The binder covers a surface of a Vibrio DUF2170 family protein that runs from exposed strands, across a loop, to a partly hydrophobic patch where strand and helix residues meet. The starting design, an 89-residue minibinder, lies against it mainly through helix 1, with support from helix 2.

Target sequence: MNWTTQSLAEALEKTGNYKAVVTDETALSVFSKEQEMPLVVVIKGDFMSVEAKMFDEKEIVNSANINELLLKATDFLQLSAFTIREVEGTKTYFIVGQLSSSTIIENVKLEIETMFDNLMDAVDLVLKQNEIDSKE

Starting binder: MRLKLLFKIRSMIYREVQKLIFESDSAKEAPNVHILYLLLVKEGKKIIEENPDMSDEEIIKKVEEKNDELIKEFLENGKDVDKDAINFF

Computed backbone of the complex, before any changes:
Amino acid sequence: MNWTTQSLAEALEKTGNYKAVVTDETALSVFSKEQEMPLVVVIKGDFMSVEAKMFDEKEIVNSANINELLLKATDFLQLSAFTIREVEGTKTYFIVGQLSSSTIIENVKLEIETMFDNLMDAVDLVLKQNEIDSKE
Amino acid sequence: MRLKLLFKIRSMIYREVQKLIFESDSAKEAPNVHILYLLLVKEGKKIIEENPDMSDEEIIKKVEEKNDELIKEFLENGKDVDKDAINFF
């Protein structure tokens, strides 16, 4: 049985740690008591993704260096990957985790909690690389 | 250019929204809290962009003042924000 945005939002809120707002027919925003940024969960058929916007390309000095950095980081940051999407004409960096839409709530919670930790680690790496790149 | 400041402001905004959601009886069931978060981030980015020579500390203070203003308006408007009147693009 697959989650819907409504049924997942209700399940997350029952855990007591989240506020989950259905934002359209396929997406919900998740706020947590213990995290420092919201996440978006997208559910389409058999697939679920947990995502957060990181920054756009205007906020980095050298995109080639940042792209390589994030590709390498995907190898050691569990349950998360990085992608670029064009948002309103601007290349925007996202952290993304993919799940089955029929998974158990414990796996959704693990993805959410792990992604926030990975996001903080990725931000630290990007900030350090950006500082290095700004000195060239 | 000021990516570290941007993340600091996003975290500060998140903590303010977190307080509304989890620590206040007045806003915890508001249907538009995600729109409020997006509005606060948009206005914070605007303050950074409009004040390129201002120190990080002064920008944070201006953002805090703007957040207080917008949160007050949100609460006074019955926790309702017109999505069409707020450009999130």

All structures and binding changes described here are computational predictions, not experimental observations. Each mutant is compared with the template, the best design up to that point. Residues belong to the binder unless marked as the target's.

## Mutant 1: E49D

E49, in helix 2, has no lasting contact with the target. With E49D, predicted affinity is essentially unchanged, and the template stays. The shorter acid also finds no partner, which probably explains the indifference.

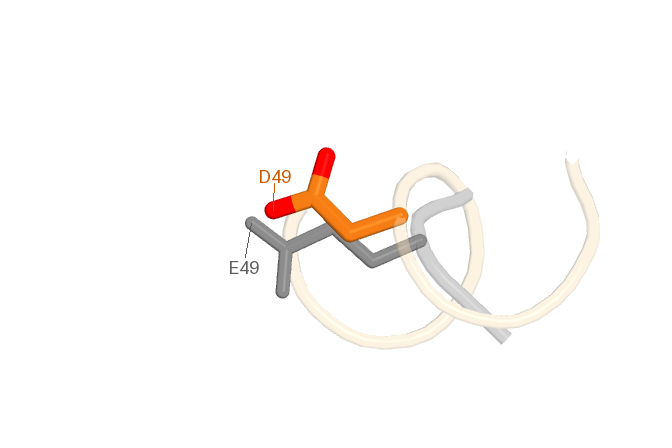
E49D, with the old side chain gray and the new one orange; target residues, blue in these close-ups, are too distant to appear. Each close-up shows one of several predicted models, with close polar atoms joined by dashes; a bond that most other predictions lack is treated as absent in the text.

## Mutant 2: R10D+F22L+A30M

R10 hydrogen-bonds to the backbone of target K53 and M54, F22 packs against target Y18, K19 and F31 to K33, and A30 grazes target K19. Predicted affinity falls, and the mutant is dropped. D10 rests on target M37 but cannot donate arginine's hydrogen bonds, L22 keeps only target K19 and K33, and M30 brushes target V21. Either of the first two changes could explain the loss.

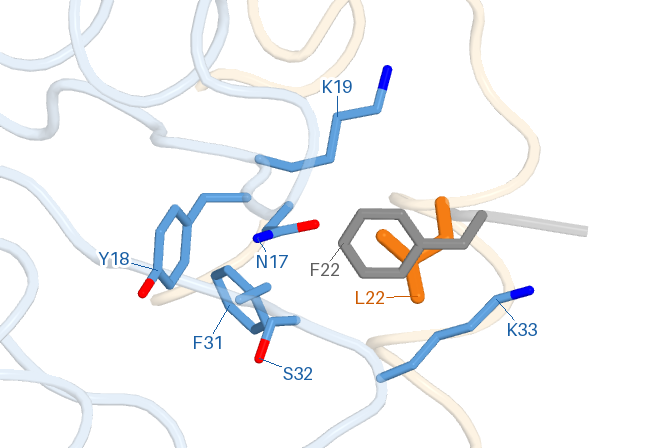
F22L beside target Y18, K19, F31, S32 and K33.

## Mutant 3: L3F+R10Q+R15D

In helix 1, L3 sits against target F55, E59 and L127, R10 binds the target backbone, and R15 lies at the edge of target E36. The combination is predicted to destabilize the complex greatly and is discarded. No reliable pose emerges, so the cause is unresolved, though crowding at position 3 and loss of the R10 bonds are plausible.

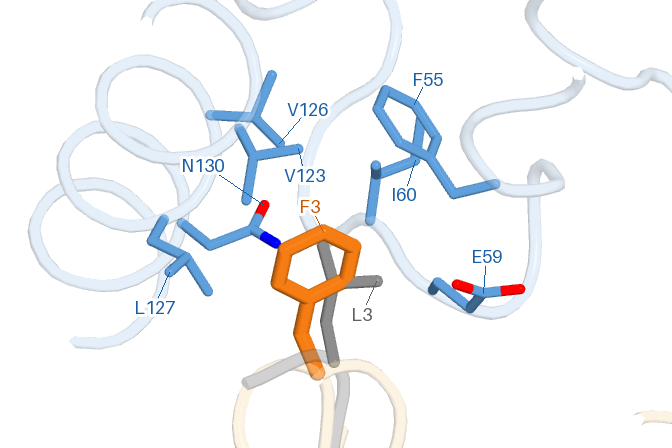
L3F with target F55, E59, V126 and L127.

## Mutant 4: M1S

The N-terminal M1 only skims target K58 and E59. Predicted affinity is higher with M1S, which becomes the template. S1 hydrogen-bonds to target N130, suggesting that a small polar group suits this rim better than a loosely placed methionine. Distant contacts shift too, so that bond may not be the whole explanation.

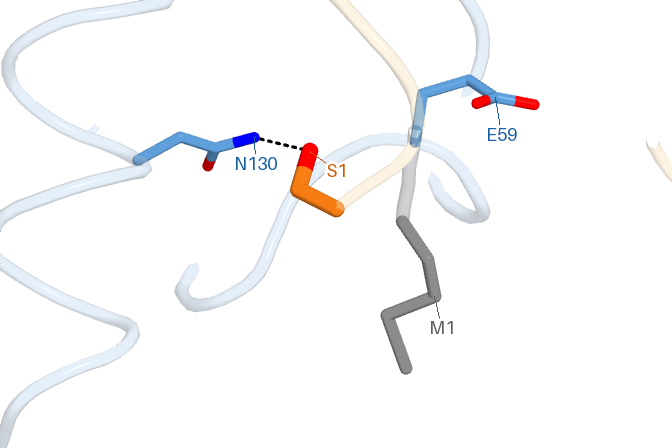
M1S near target E59 and N130.

## Mutant 5: I21L+F22S

At the end of helix 1, I21 packs against target K19 and F31, while F22 spans target N17 to K19 and F31 to K33. This mutant is expected to be a much weaker binder and is set aside. L21 retains only target F31, and S22 has no stable contact. Removing the broad aromatic surface is the likeliest cause, although it is not tested alone.

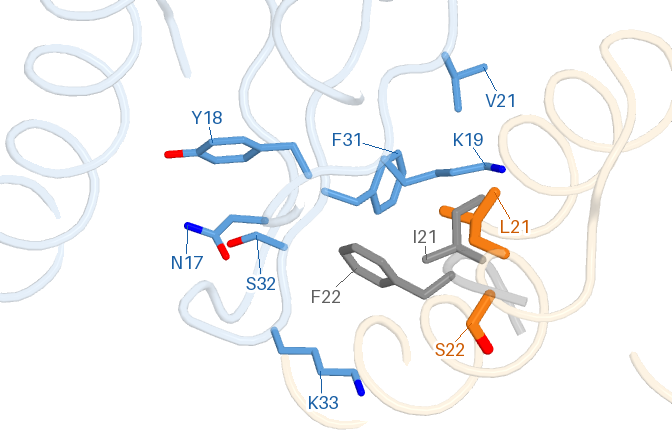
I21L+F22S facing target Y18, K19, F31 and K33.

## Mutant 6: I21V+P31V

I21 again starts against target K19 and F31, and P31 of helix 2 rests on target V21. The pair is predicted to stabilize the complex and is carried forward. Binder V21 keeps the isoleucine's partners, V31 only brushes target V21 and V22, and A30 now packs on target V21. Helix 2 may settle differently without proline, but the contacts do not clearly explain the gain.

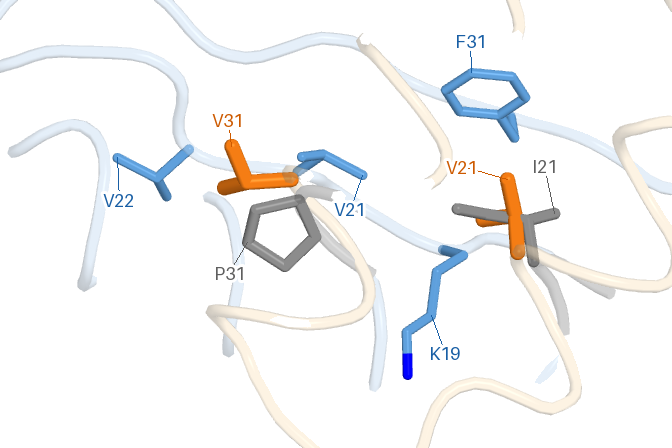
I21V+P31V with target K19, V21, V22 and F31.

## Mutant 7: F89Y

The C-terminal F89 makes no persistent target contact. F89Y leaves predicted affinity about level and is not adopted. Y89 just reaches target V87, and N87 gains a hydrogen bond to target E88, both apparently too peripheral to matter.

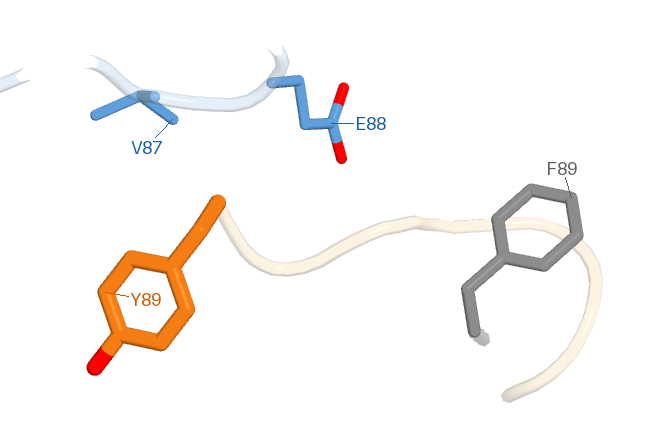
F89Y near target V87 and E88, with the old binder superimposed on the new pose.

## Mutant 8: V21Y+S24V

Binder V21 contacts target K19 and F31, and S24, in the following loop, grazes target K19. Predicted affinity drops sharply, so the template stands. Y21 adds contact with target V21, but F22 loses target F31 and V24 has no steady partner. The bulky tyrosine may displace its neighbor.

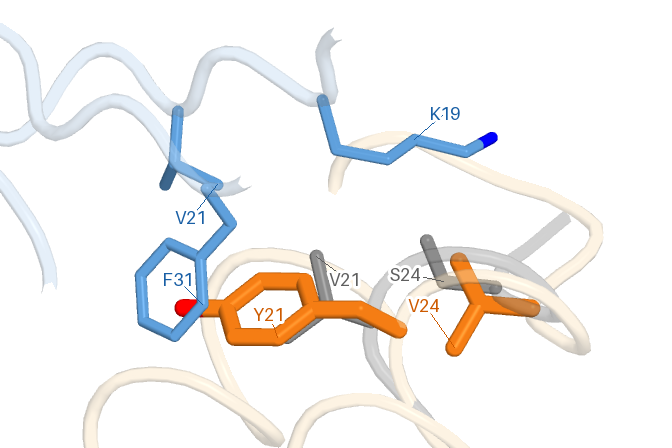
V21Y+S24V beside target K19, V21 and F31.

## Mutant 9: F7L+V17K+K45E

F7 lies on target M54, F55 and V123, V17 skirts target F31, and K45 forms salt bridges with target D56 and E59. Together the substitutions are expected to hurt severely, and none is kept. The complex cannot be modelled with confidence. Reduced hydrophobic packing, a charge beside target F31 and an acid facing acids could each contribute.

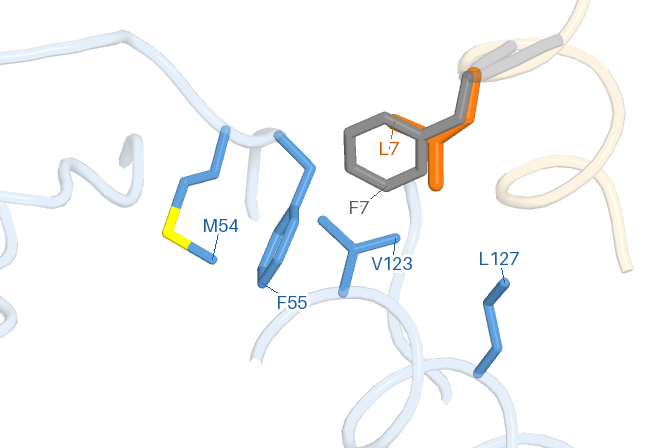
F7L with target M54, F55, V123 and L127.

## Mutant 10: K4R+K19D+H34V+F89Y

K4 touches target L127 and H34 touches target T23, whereas binder K19 and F89 have no regular partners. Predicted affinity rises, making this the template. R4 adds a salt bridge to target E131, V34 packs against target V21, S29 and F31, Y89 reaches target V40 and F94, and D19 remains free. Valine plausibly suits the largely nonpolar strand face. F89Y alone is neutral, but no single substitution can be credited.

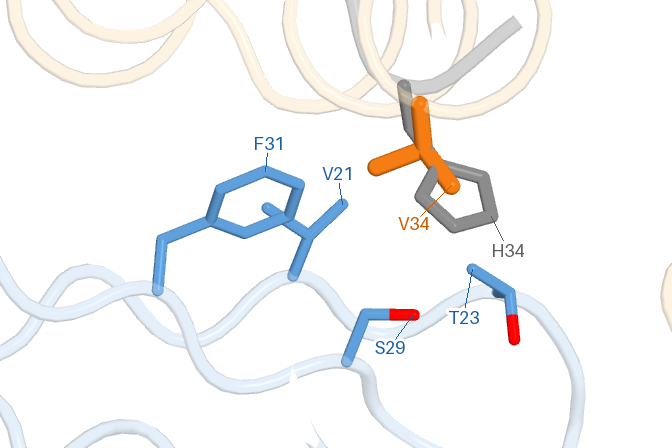
H34V over target V21, T23, S29 and F31.

## Mutant 11: L3H+F7W+Y37R+E49Q

L3 contacts target F55, E59 and L127, and F7 contacts target M37, M54 and V123. Y37 lies on target P38, and E49 now pairs with target K58. Predicted affinity is far lower, and the set is rejected. H3 and W7 gain hydrogen bonds to the target backbone, and R37 stays on target P38. However, H3 leaves target F55 and L127, and Q49 loses the salt bridge, losses that the new bonds apparently cannot offset.

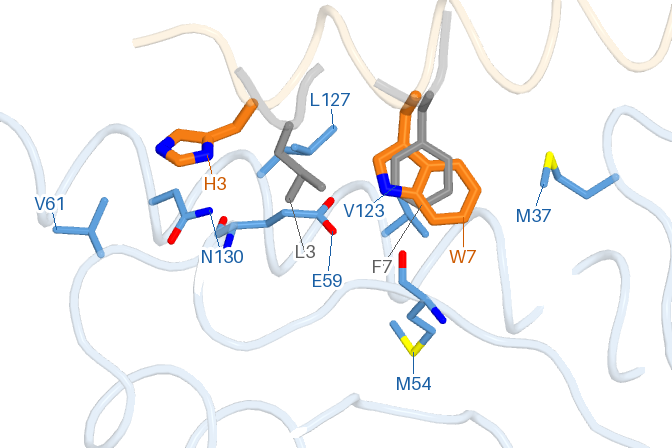
L3H+F7W among target M37, M54, E59, V123 and L127.

## Mutant 12: V21A+V34H+K79G+N87S

Binder V21 covers target K19 and F31, and V34 covers target V21, S29 and F31. In loops, K79 is unengaged and N87 skims target V87 and E88. The mutant is predicted to destabilize the complex strongly and goes no further. A21 loses target K19, while H34 trades target V21 and F31 for target T23 and a hydrogen bond to target S29. G79 and S87 make little or no contact, so thinner hydrophobic packing is the likely cause.

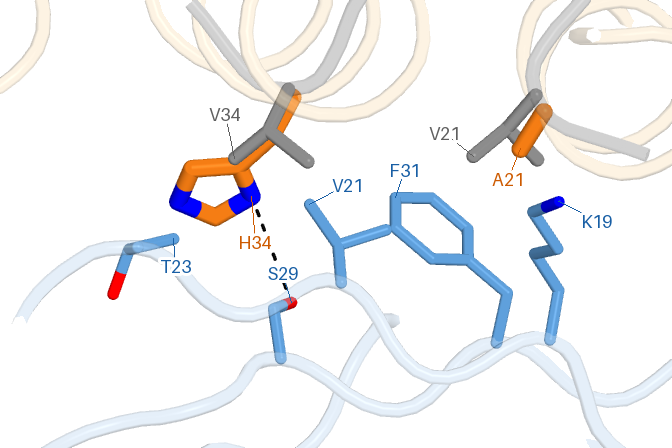
V21A+V34H against target K19, V21, T23, S29 and F31.

## Mutant 13: S11A+Q18L+S24A

S11 hydrogen-bonds to target E36, Q18 bonds to the backbone of target S32 and touches target K33, and S24 grazes target K19. These substitutions are expected to help, and they enter the template. A11 still rests on target E36, L18 packs against target F31 and K33, and A24 remains marginal. Added nonpolar contact may outweigh the lost hydrogen bonds, and alanine favors a helix at position 11, but the effects are not separated.

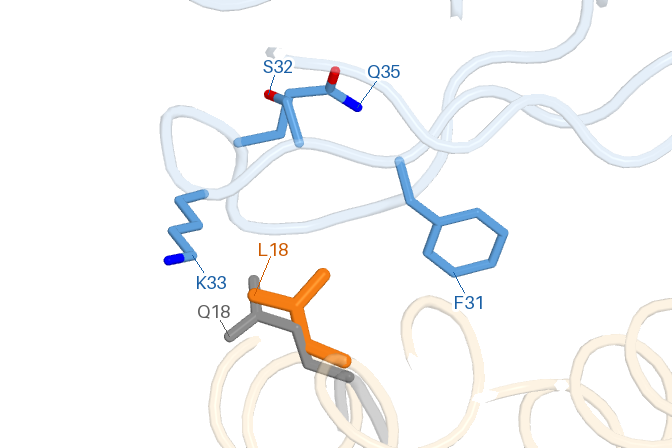
Q18L beside target F31, S32, K33 and Q35.

## Mutant 14: F22M

F22 now packs against target Y18, K19, F31 and S32. Predicted affinity barely moves with F22M, and phenylalanine stays. M22 keeps all but target Y18, suggesting that a long, flexible hydrophobic side chain can replace the ring.

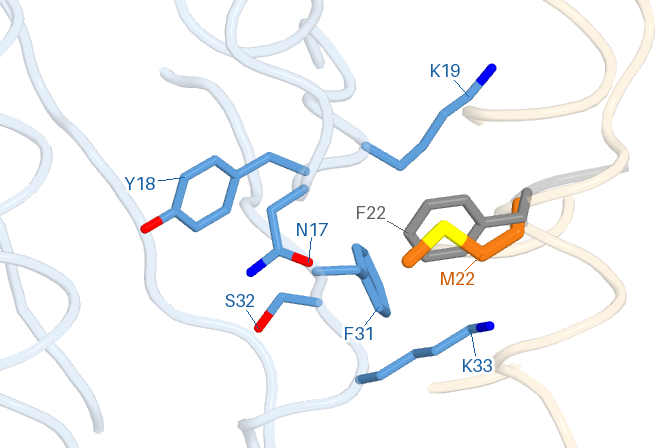
F22M with target Y18, K19, F31 and S32.

## Mutant 15: F7L+Y14L+V21L+Y37N

F7 touches target M37, M54 and V123. Y14 spans target F31 and Q35 to P38 and bonds to the backbone of target S32. Binder V21 meets target K19 and F31, and Y37 meets target P38. A weaker binder is expected, so the template is retained. L7 keeps only target V123, L14 loses target Q35 and the hydrogen bond, N37 barely reaches the target, and L21 keeps its partners. The smaller replacements for the aromatics probably leave the surface underfilled.

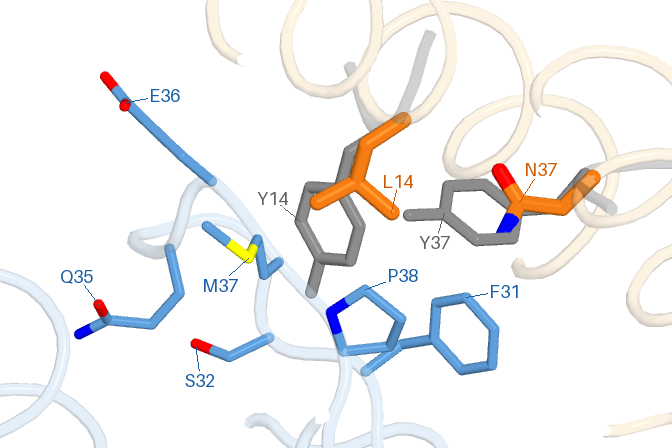
Y14L+Y37N near target F31, E36, M37 and P38.

## Mutant 16: R4E+A30P+E49A

R4 packs on target L127, A30 sits on target V21, and E49 pairs with target K58. Predicted affinity is lower, and the substitutions are not kept. E4 and P30 preserve the packing, but A49 loses the salt bridge. That loss, an acid near target E131, or proline strain in helix 2 may be responsible.

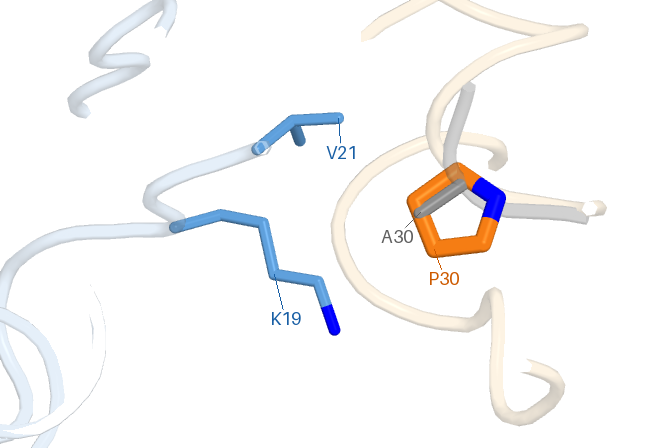
A30P beside target K19 and V21.

## Final design and interface requirements

Mutant 13 is the best design overall, with a confidently modelled interface and much higher predicted affinity than the start. It carries M1S+K4R+S11A+Q18L+K19D+I21V+S24A+P31V+H34V+F89Y.

Final binder: SRLRLLFKIRAMIYREVLDLVFEADSAKEAVNVVILYLLLVKEGKKIIEENPDMSDEEIIKKVEEKNDELIKEFLENGKDVDKDAINFY

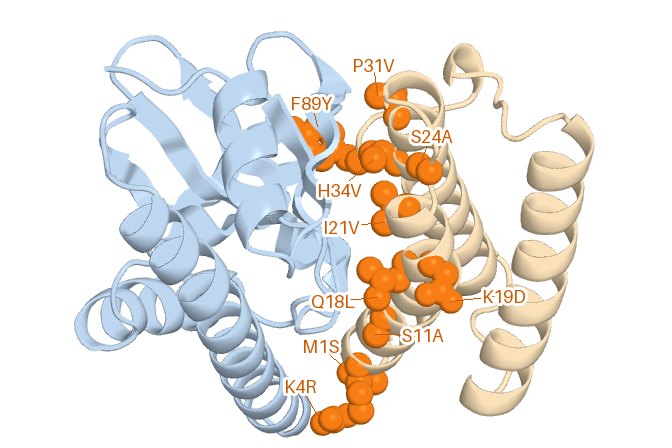
The final complex, with the target pale blue, the binder pale orange and side chains that differ from the start as orange spheres.

The predictions favor a mostly hydrophobic face on helix 1, though most positions are tested only in combination. Leucine at 3 and phenylalanine at 7 cover the patch around target M54, F55, V123 and L127. Arginine at 10 and tyrosine at 14 combine packing with hydrogen bonds to the target backbone. Around target F31, the preferred set is leucine at 18, valine at 21 and 34, and phenylalanine or methionine at 22. At the edges, the favored design has serine at 1, tyrosine at 37 on target P38, and K45 and E49 opposite target D56 and K58.

The predictions argue against shrinking the aromatics at 7 and 14, removing R10, placing a small polar residue at 22, using either alanine or tyrosine at 21, and setting acids against the target's acidic rim. Here, giving up hydrophobic coverage for a new hydrogen bond is generally expected to hurt.